The target is the outer membrane lipoprotein-sorting protein from Algoriphagus.

Target sequence: MRKLFLILVILSFSSCQFEERSVESATELVEKSIQFHDPNQMWGSFSGTFSIKDSLPNGRASRRYEVSFQNQLNKVHYRNDDLEFIVWEDSVQVFKGEIKKDRALMLRNYYSYLWGLPMKLMDPETKVEEEILVEDLDGKSYQVVRIPYEKDTWYFYFDPESAQLEAYKFYQDEVKQKGEIIFLEGLVEFEGLRIPKNRSWYRTEKEEFLGTDQLISIQSQNSN

Starting minibinder sequence: EVRRLTREDLREAREELREEGGEFLEELRELREKGGGPFFFFFPVSDSVDDLSDEDLANILLYRRYLYDDDFSIREVMDDDDYFGDFDD

Structure prediction before any mutation:
Amino acid sequence: MRKLFLILVILSFSSCQFEERSVESATELVEKSIQFHDPNQMWGSFSGTFSIKDSLPNGRASRRYEVSFQNQLNKVHYRNDDLEFIVWEDSVQVFKGEIKKDRALMLRNYYSYLWGLPMKLMDPETKVEEEILVEDLDGKSYQVVRIPYEKDTWYFYFDPESAQLEAYKFYQDEVKQKGEIIFLEGLVEFEGLRIPKNRSWYRTEKEEFLGTDQLISIQSQNSN
Amino acid sequence: EVRRLTREDLREAREELREEGGEFLEELRELREKGGGPFFFFFPVSDSVDDLSDEDLANILLYRRYLYDDDFSIREVMDDDDYFGDFDD
Repeated sequence: MRKLFLILVILSFSSCQFEERSVESATELVEKSIQFHDPNQMWGSFSGTFSIKDSLPNGRASRRYEVSFQNQLNKVHYRNDDLEFIVWEDSVQVFKGEIKKDRALMLRNYYSYLWGLPMKLMDPETKVEEEILVEDLDGKSYQVVRIPYEKDTWYFYFDPESAQLEAYKFYQDEVKQKGEIIFLEGLVEFEGLRIPKNRSWYRTEKEEFLGTDQLISIQSQNSN
Repeated sequence: EVRRLTREDLREAREELREEGGEFLEELRELREKGGGPFFFFFPVSDSVDDLSDEDLANILLYRRYLYDDDFSIREVMDDDDYFGDFDD
């Protein structure tokens, strides 16, 4: 009886231990995803330009623009045909067109966060909940991490094999499931970085398409 | 389509903030101190409703739409280069 119990415990422990070590914590899952997207840990010091094309719903013309990042400075340079500005610290410098200061500061946060995912999930103020969730999207099962912020709540969807980030969702009102979900397809590779290419936006509470962003290319600062 | 703000919208917002006794403005100050999250809206430092600029009031109205407007979309606001437009009479 003691020997039989010990054998059963050993077998159960070995099987559970092996399976659970492959998926240990939400923080470890996020770290694995960052290793997939940024194996050389270059994002924090990245200095370069993203060329982006967005497509808007309702037959609106596509837009083309460039966003340059100097991530060590938290500095963003936006430019298109009609508008060009730089945001650095709390300062905004406008070279073309017009933009309100606070909107420019908000766009820096918008571009820095969304185009820096999943690397931005290790920022110091990010509160990653420890439980890894499982959720199906379009017939595929994902490992999911919940990250609450003060006024909204985010969910990040990782491929169970590679830990590639394949979708994210945020709720303005989690109880009503009011928010937006973004599906990520493809990658642009640059010096080891793997940045999601196509980003399709939908409302969460109804299937309303909100547009697509496409990353066309990444260039280093010295290539300009 | 996102509706543009008018000077009347801003005037009404200021009157509402006065009637509250600045309670919402105090909430915004606390949120700013906590860091707000990835879609952080920039909020004024003023202690007085009467010292709020038109841009301050527009940011407050935008944040109220984010919180309470069922048709609000971050995607649509970020795609509209003229969202905060000029405030004509």

Every structure and binding effect described here comes from computational prediction, not from measurement.

The first step is P38H, in a binder loop where the proline rests against the target's Y113, Y149 and W154. Predicted affinity is essentially unchanged, so the starting design remains the reference against which edits are judged. Histidine keeps both tyrosine contacts and trades W154 for a hydrogen bond to the target's D152, apparently an even exchange.

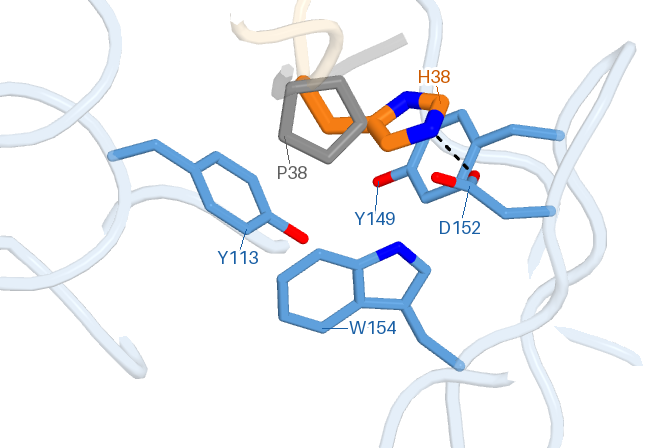
P38H beside target residues Y113, Y149, D152 and W154, with the old side chain in gray, the new one in orange and the target's residues in blue. These views use one predicted model apiece and draw its polar contacts as dashes; the text counts only contacts that most of the models share.

In the same loop, F42Q replaces a ring that lies against the target's D102, L105 and M106. Computed binding holds steady, and the edit is not kept. Glutamine still reaches D102 and L105 but not M106, which suggests that an aromatic ring is not essential here.

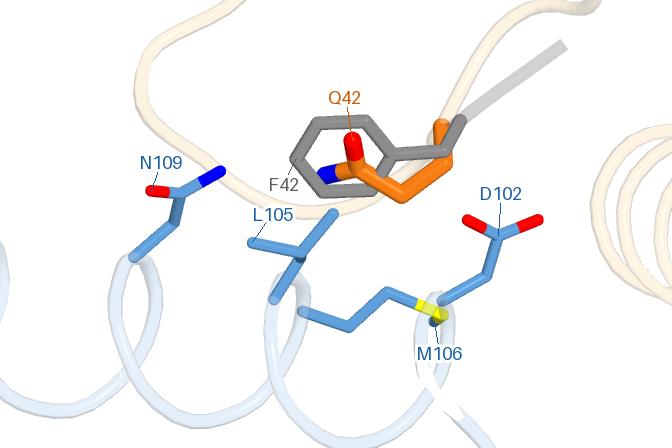
F42Q with target residues D102, L105, M106 and N109.

V77L lies in the binder's fourth helix, where valine hydrogen-bonds through its backbone to the target's R103. The predicted stability of the complex stays about the same, and valine is retained. Leucine makes the same bond, as expected of an interaction that needs only the main chain.

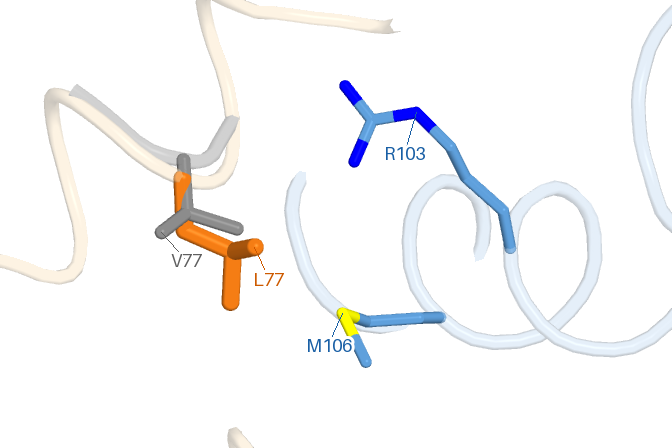
V77L with target residues R103 and M106.

P38F returns to the proline that meets the target's Y113, Y149 and W154. Computed binding again stays level, and the reference stands. Phenylalanine touches Y113 and W154 and adds a backbone hydrogen bond to D152. It loses Y149, however, and the binder's F39 loses the target's Y110, so gains and losses may cancel.

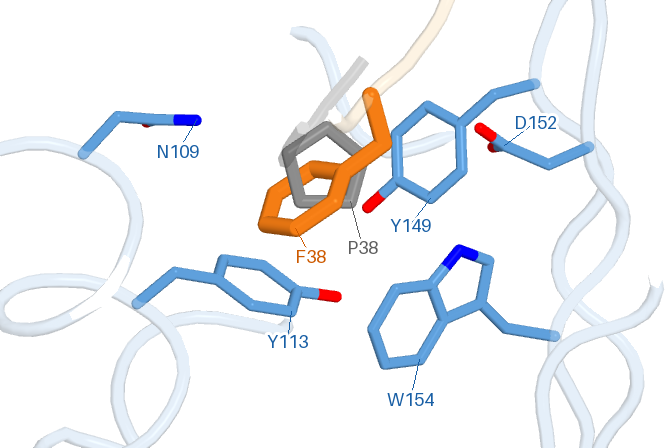
P38F with target residues N109, Y113, Y149, D152 and W154.

P38I puts a branched aliphatic side chain against the same aromatic patch. Predicted affinity is similar, so proline stays. Isoleucine preserves the packing and bonds to the target's D152 through its backbone, while the binder's Y66 loses its own bond to D152. The site seems to accept varied shapes without rewarding any of them.

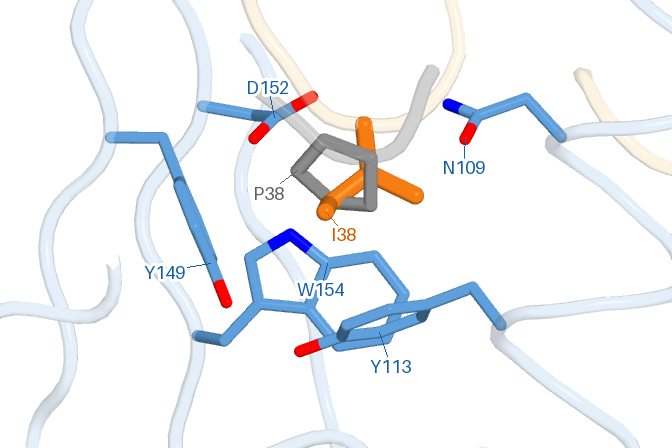
P38I with target residues N109, Y113, Y149, D152 and W154.

The next step, M78F, alters a fourth-helix residue that touches the target's M106 and Y110 and makes a backbone hydrogen bond to R103. It is predicted to leave the complex about as stable, and is set aside. The ring keeps Y110 and the backbone bond but misses M106, apparently offering nothing over the flexible methionine.

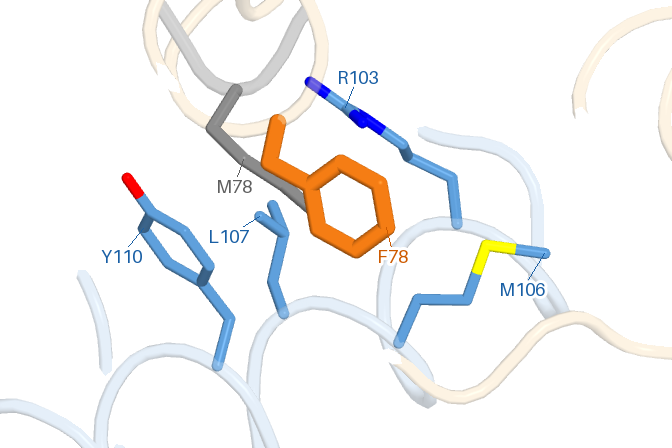
M78F with target residues R103, M106, L107 and Y110.

In the binder's third helix, N59T replaces an asparagine that hydrogen-bonds to the target's D102. Computed binding goes up, and this design becomes the reference. Threonine keeps the bond and also packs against D102, while the binder's G35 gains a main-chain bond to the target's E150. A compact side chain offering both a hydroxyl and a methyl group probably lets the helix sit more snugly.

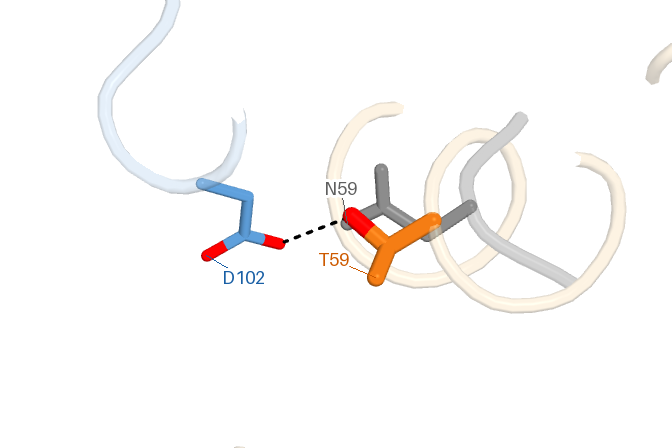
N59T with target residue D102.

I74Y enlarges a fourth-helix residue that contacts the target's F170 and W201, with its backbone bonded to E180. The edit is predicted to destabilize the complex and is dropped. Tyrosine keeps F170 and E180 but touches Y110 instead of W201, and the binder's distant E27 and L31 lose the target's K151. The larger ring may fit only by shifting the binder.

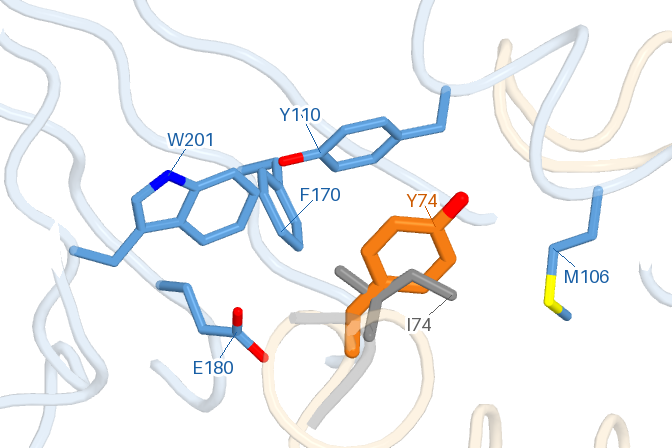
I74Y with target residues M106, Y110, F170, E180 and W201.

F39N swaps a loop phenylalanine, nestled among the target's Y110, L114, W154 and F170, for a small polar residue. Predicted affinity hardly moves, and the reference is unchanged. Asparagine leaves that cluster and only grazes N109. New salt bridges from the binder's R32 and K34 to the target's D90 and E150 might compensate, but the contacts do not clearly explain why so much packing can be spared.

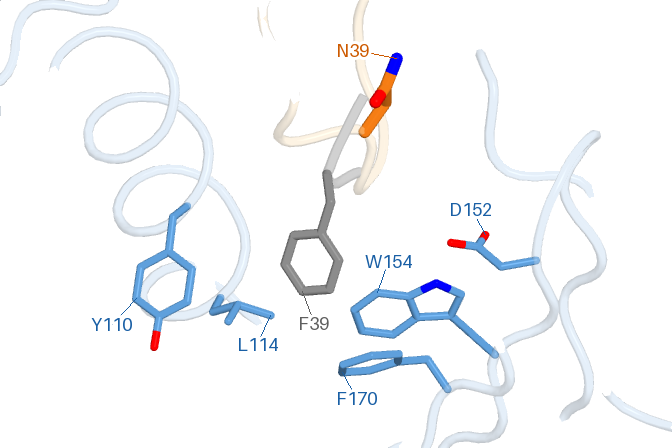
F39N with target residues Y110, L114, D152, W154 and F170.

D70Y removes a loop aspartate that forms a salt bridge with the target's K178. Computed binding goes down sharply, so aspartate stays. Tyrosine lies against K176 and K178 and makes a backbone bond to K178, but it cannot pair with their positive charges. The binder's E55 also loses its hydrogen bonds to the backbone of the target's K101 and D102, so the penalty may reflect both the missing charge and a wider displacement.

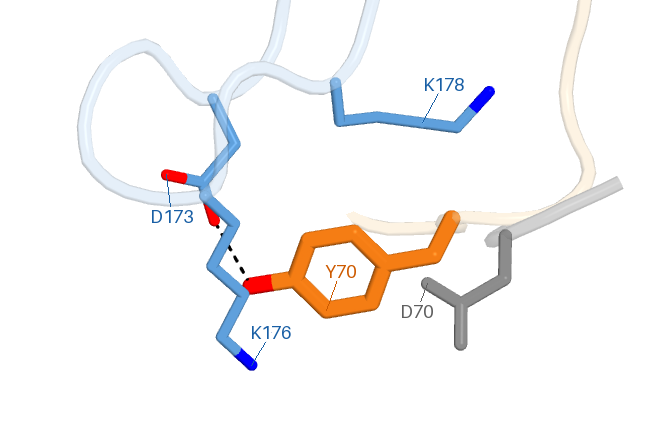
D70Y with target residues D173, K176 and K178.

D56E lengthens a third-helix side chain whose negative charge sits close to that of the target's D102. This edit is predicted to stabilize the complex, and it joins N59T in the reference. Glutamate only brushes D102, so the extra methylene plausibly lets the like charges separate. The binder's loop also settles differently: F41 gains a backbone bond to the target's N109 and packs against Y110, and F42 meets M106.

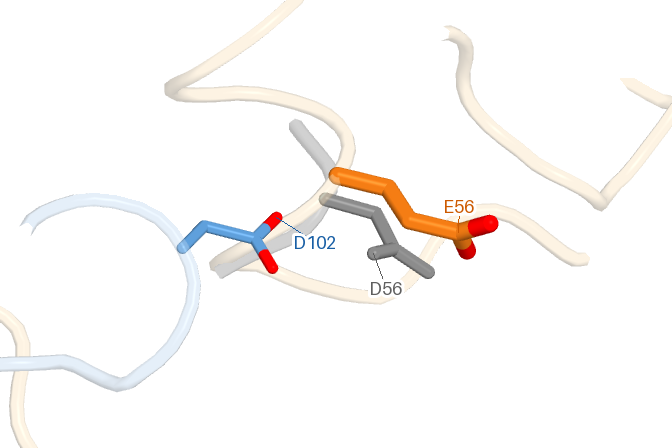
D56E with target residue D102.

Next door, E55A shortens a glutamate that touches the target's K100 and D102 and hydrogen-bonds to the backbone of K101 and D102. Predicted affinity is lower, and the edit is rejected. Alanine makes only glancing contact with D102, and the binder's F41 loses N109 and Y110. The carboxylate's bonds to the target backbone seem to be worth more than the cost of its nearness to D102.

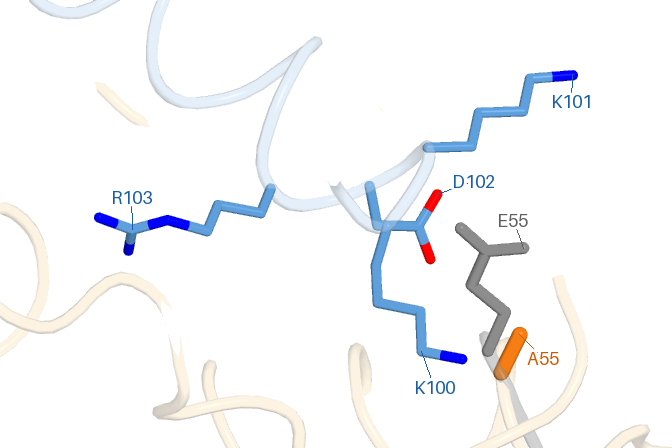
E55A with target residues K100, K101, D102 and R103.

E56R reverses the charge of the binder glutamate that just skirts the target's D102. Computed binding falls, so glutamate is retained. Arginine does form a salt bridge with D102, but the binder's E27 and L31 lose the target's K151, and F41 loses its bond to N109. Pairing with D102 may draw the binder into a poorer position overall.

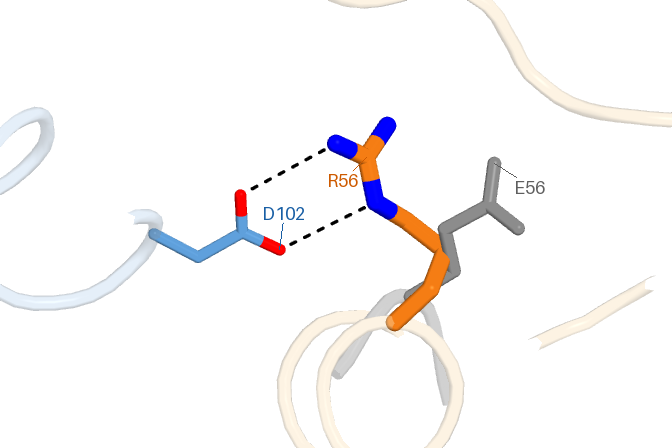
E56R with target residue D102.

E55R makes the same reversal at the glutamate bonded to the backbone of the target's K101 and D102. Here predicted affinity is much lower, and the reference stands. Arginine forms a salt bridge with D102, but gives up those hydrogen bonds and brings its positive charge near K101. Together with the alanine result, this suggests that position 55 needs a hydrogen-bond acceptor, which arginine cannot supply.

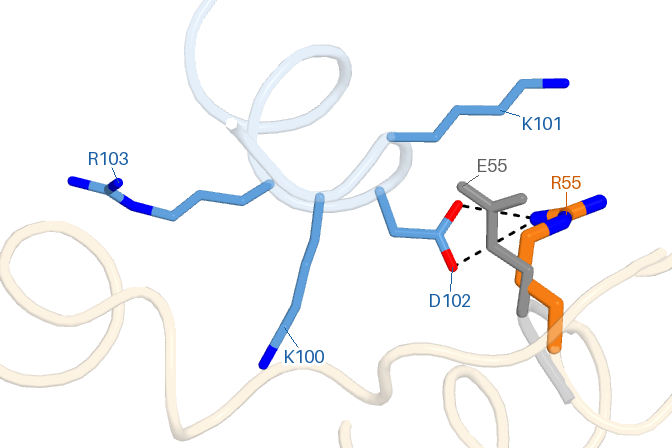
E55R with target residues K100, K101, D102 and R103.

F42Y adds a hydroxyl to the loop ring that rests on the target's D102, L105 and M106. The change is predicted to destabilize the complex and is not carried forward. Tyrosine finds no lasting contact, and the binder's F41 moves from the target's N109 and Y110 to D102 and L105. Since glutamine was tolerated in an earlier reference, the likely problem is the length of the rigid side chain rather than its polarity.

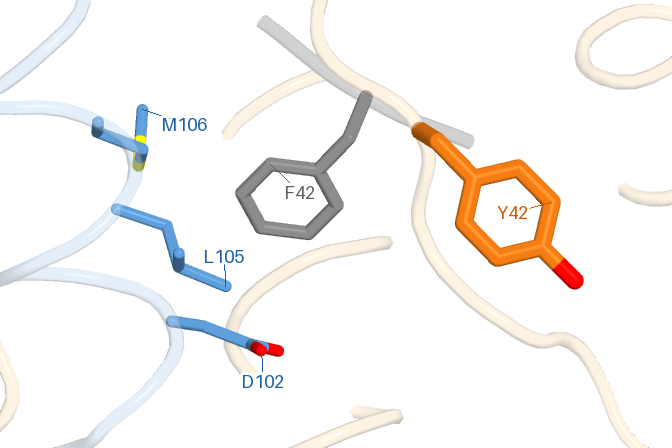
F42Y with target residues D102, L105 and M106.

R75Q replaces a fourth-helix arginine that lies along the target's W201, L210 and G211, hydrogen-bonds with E180 and L210, and forms a salt bridge with D213. Computed binding goes down, and arginine stays. Glutamine retains only the packing against W201 and L210. The site appears to need both the reach and the positive charge of arginine.

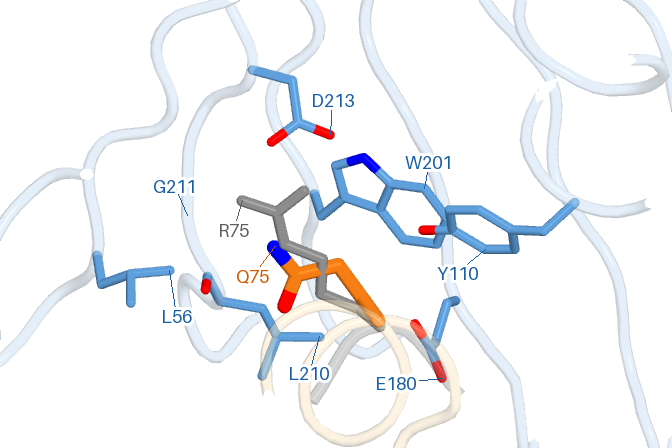
R75Q with target residues L56, Y110, E180, W201, L210, G211 and D213.

Near the binder's C-terminus, F87L alters a loop residue that leans on the target's K100. Predicted affinity shows no clear change, and phenylalanine is kept. Leucine scarcely reaches K100, suggesting that this peripheral contact contributes little.

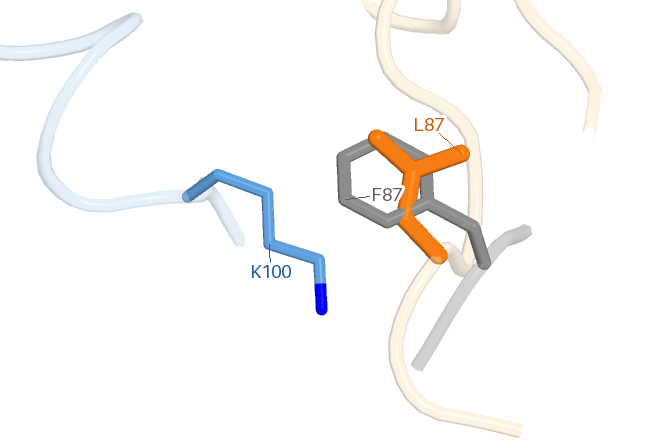
F87L with target residue K100.

F39L places a smaller hydrophobic side chain where phenylalanine meets the target's Y110, L114, W154 and F170. Computed binding drops, leaving the reference as it was. Leucine touches only W154 and F170, and the binder's F41 loses N109 and Y110. Lost packing alone cannot explain this, because asparagine gave up more with no predicted penalty. That edit preceded D56E, however, so F39 may matter more once F41 has settled into its new position.

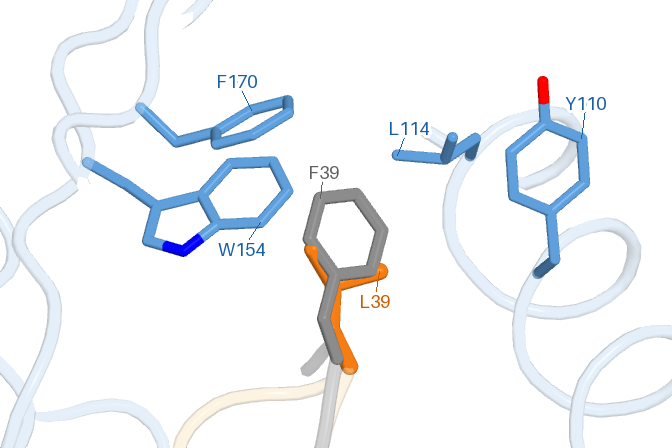
F39L with target residues Y110, L114, W154 and F170.

The best design overall carries D56E+N59T. Its predicted binding is far stronger than that of the starting design, and its interface is modelled with confidence.

Final minibinder sequence: EVRRLTREDLREAREELREEGGEFLEELRELREKGGGPFFFFFPVSDSVDDLSDEELATILLYRRYLYDDDFSIREVMDDDDYFGDFDD

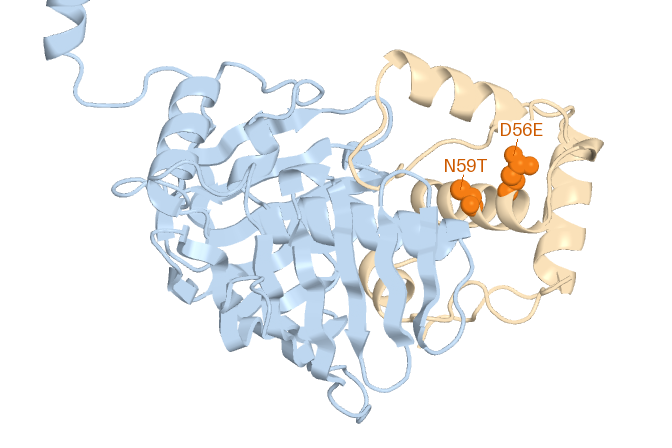
The whole final complex, with the target in pale blue, the binder in pale orange and the side chains changed by D56E+N59T as orange spheres.

Around the target's K100 to D102, the predictions favor a finely fitted third helix. Binder position 55 does best with a glutamate that accepts hydrogen bonds from the target backbone, position 56 with a glutamate that stays almost clear of D102, and position 59 with a threonine that bonds to it. Further along, they favor aspartate at binder position 70 near the target's lysines, isoleucine rather than tyrosine at 74 against F170, and arginine at 75, reaching past W201 to D213.

In the binder's loop, the predictions favor keeping phenylalanine at 39 and 42, although asparagine and glutamine, respectively, are tolerated in earlier references. They also favor leaving the binder's F41 against the target's N109 and Y110, since its bond to N109 disappears in every edit that lowers computed binding after D56E. Binder positions 38, 77, 78 and 87 accept the substitutions tried. The changes to avoid are tyrosine at 42, 70 or 74, leucine at 39, shortening of 55 or 75, and arginine at 55 or 56, where a new salt bridge to the target's D102 comes with lower predicted affinity.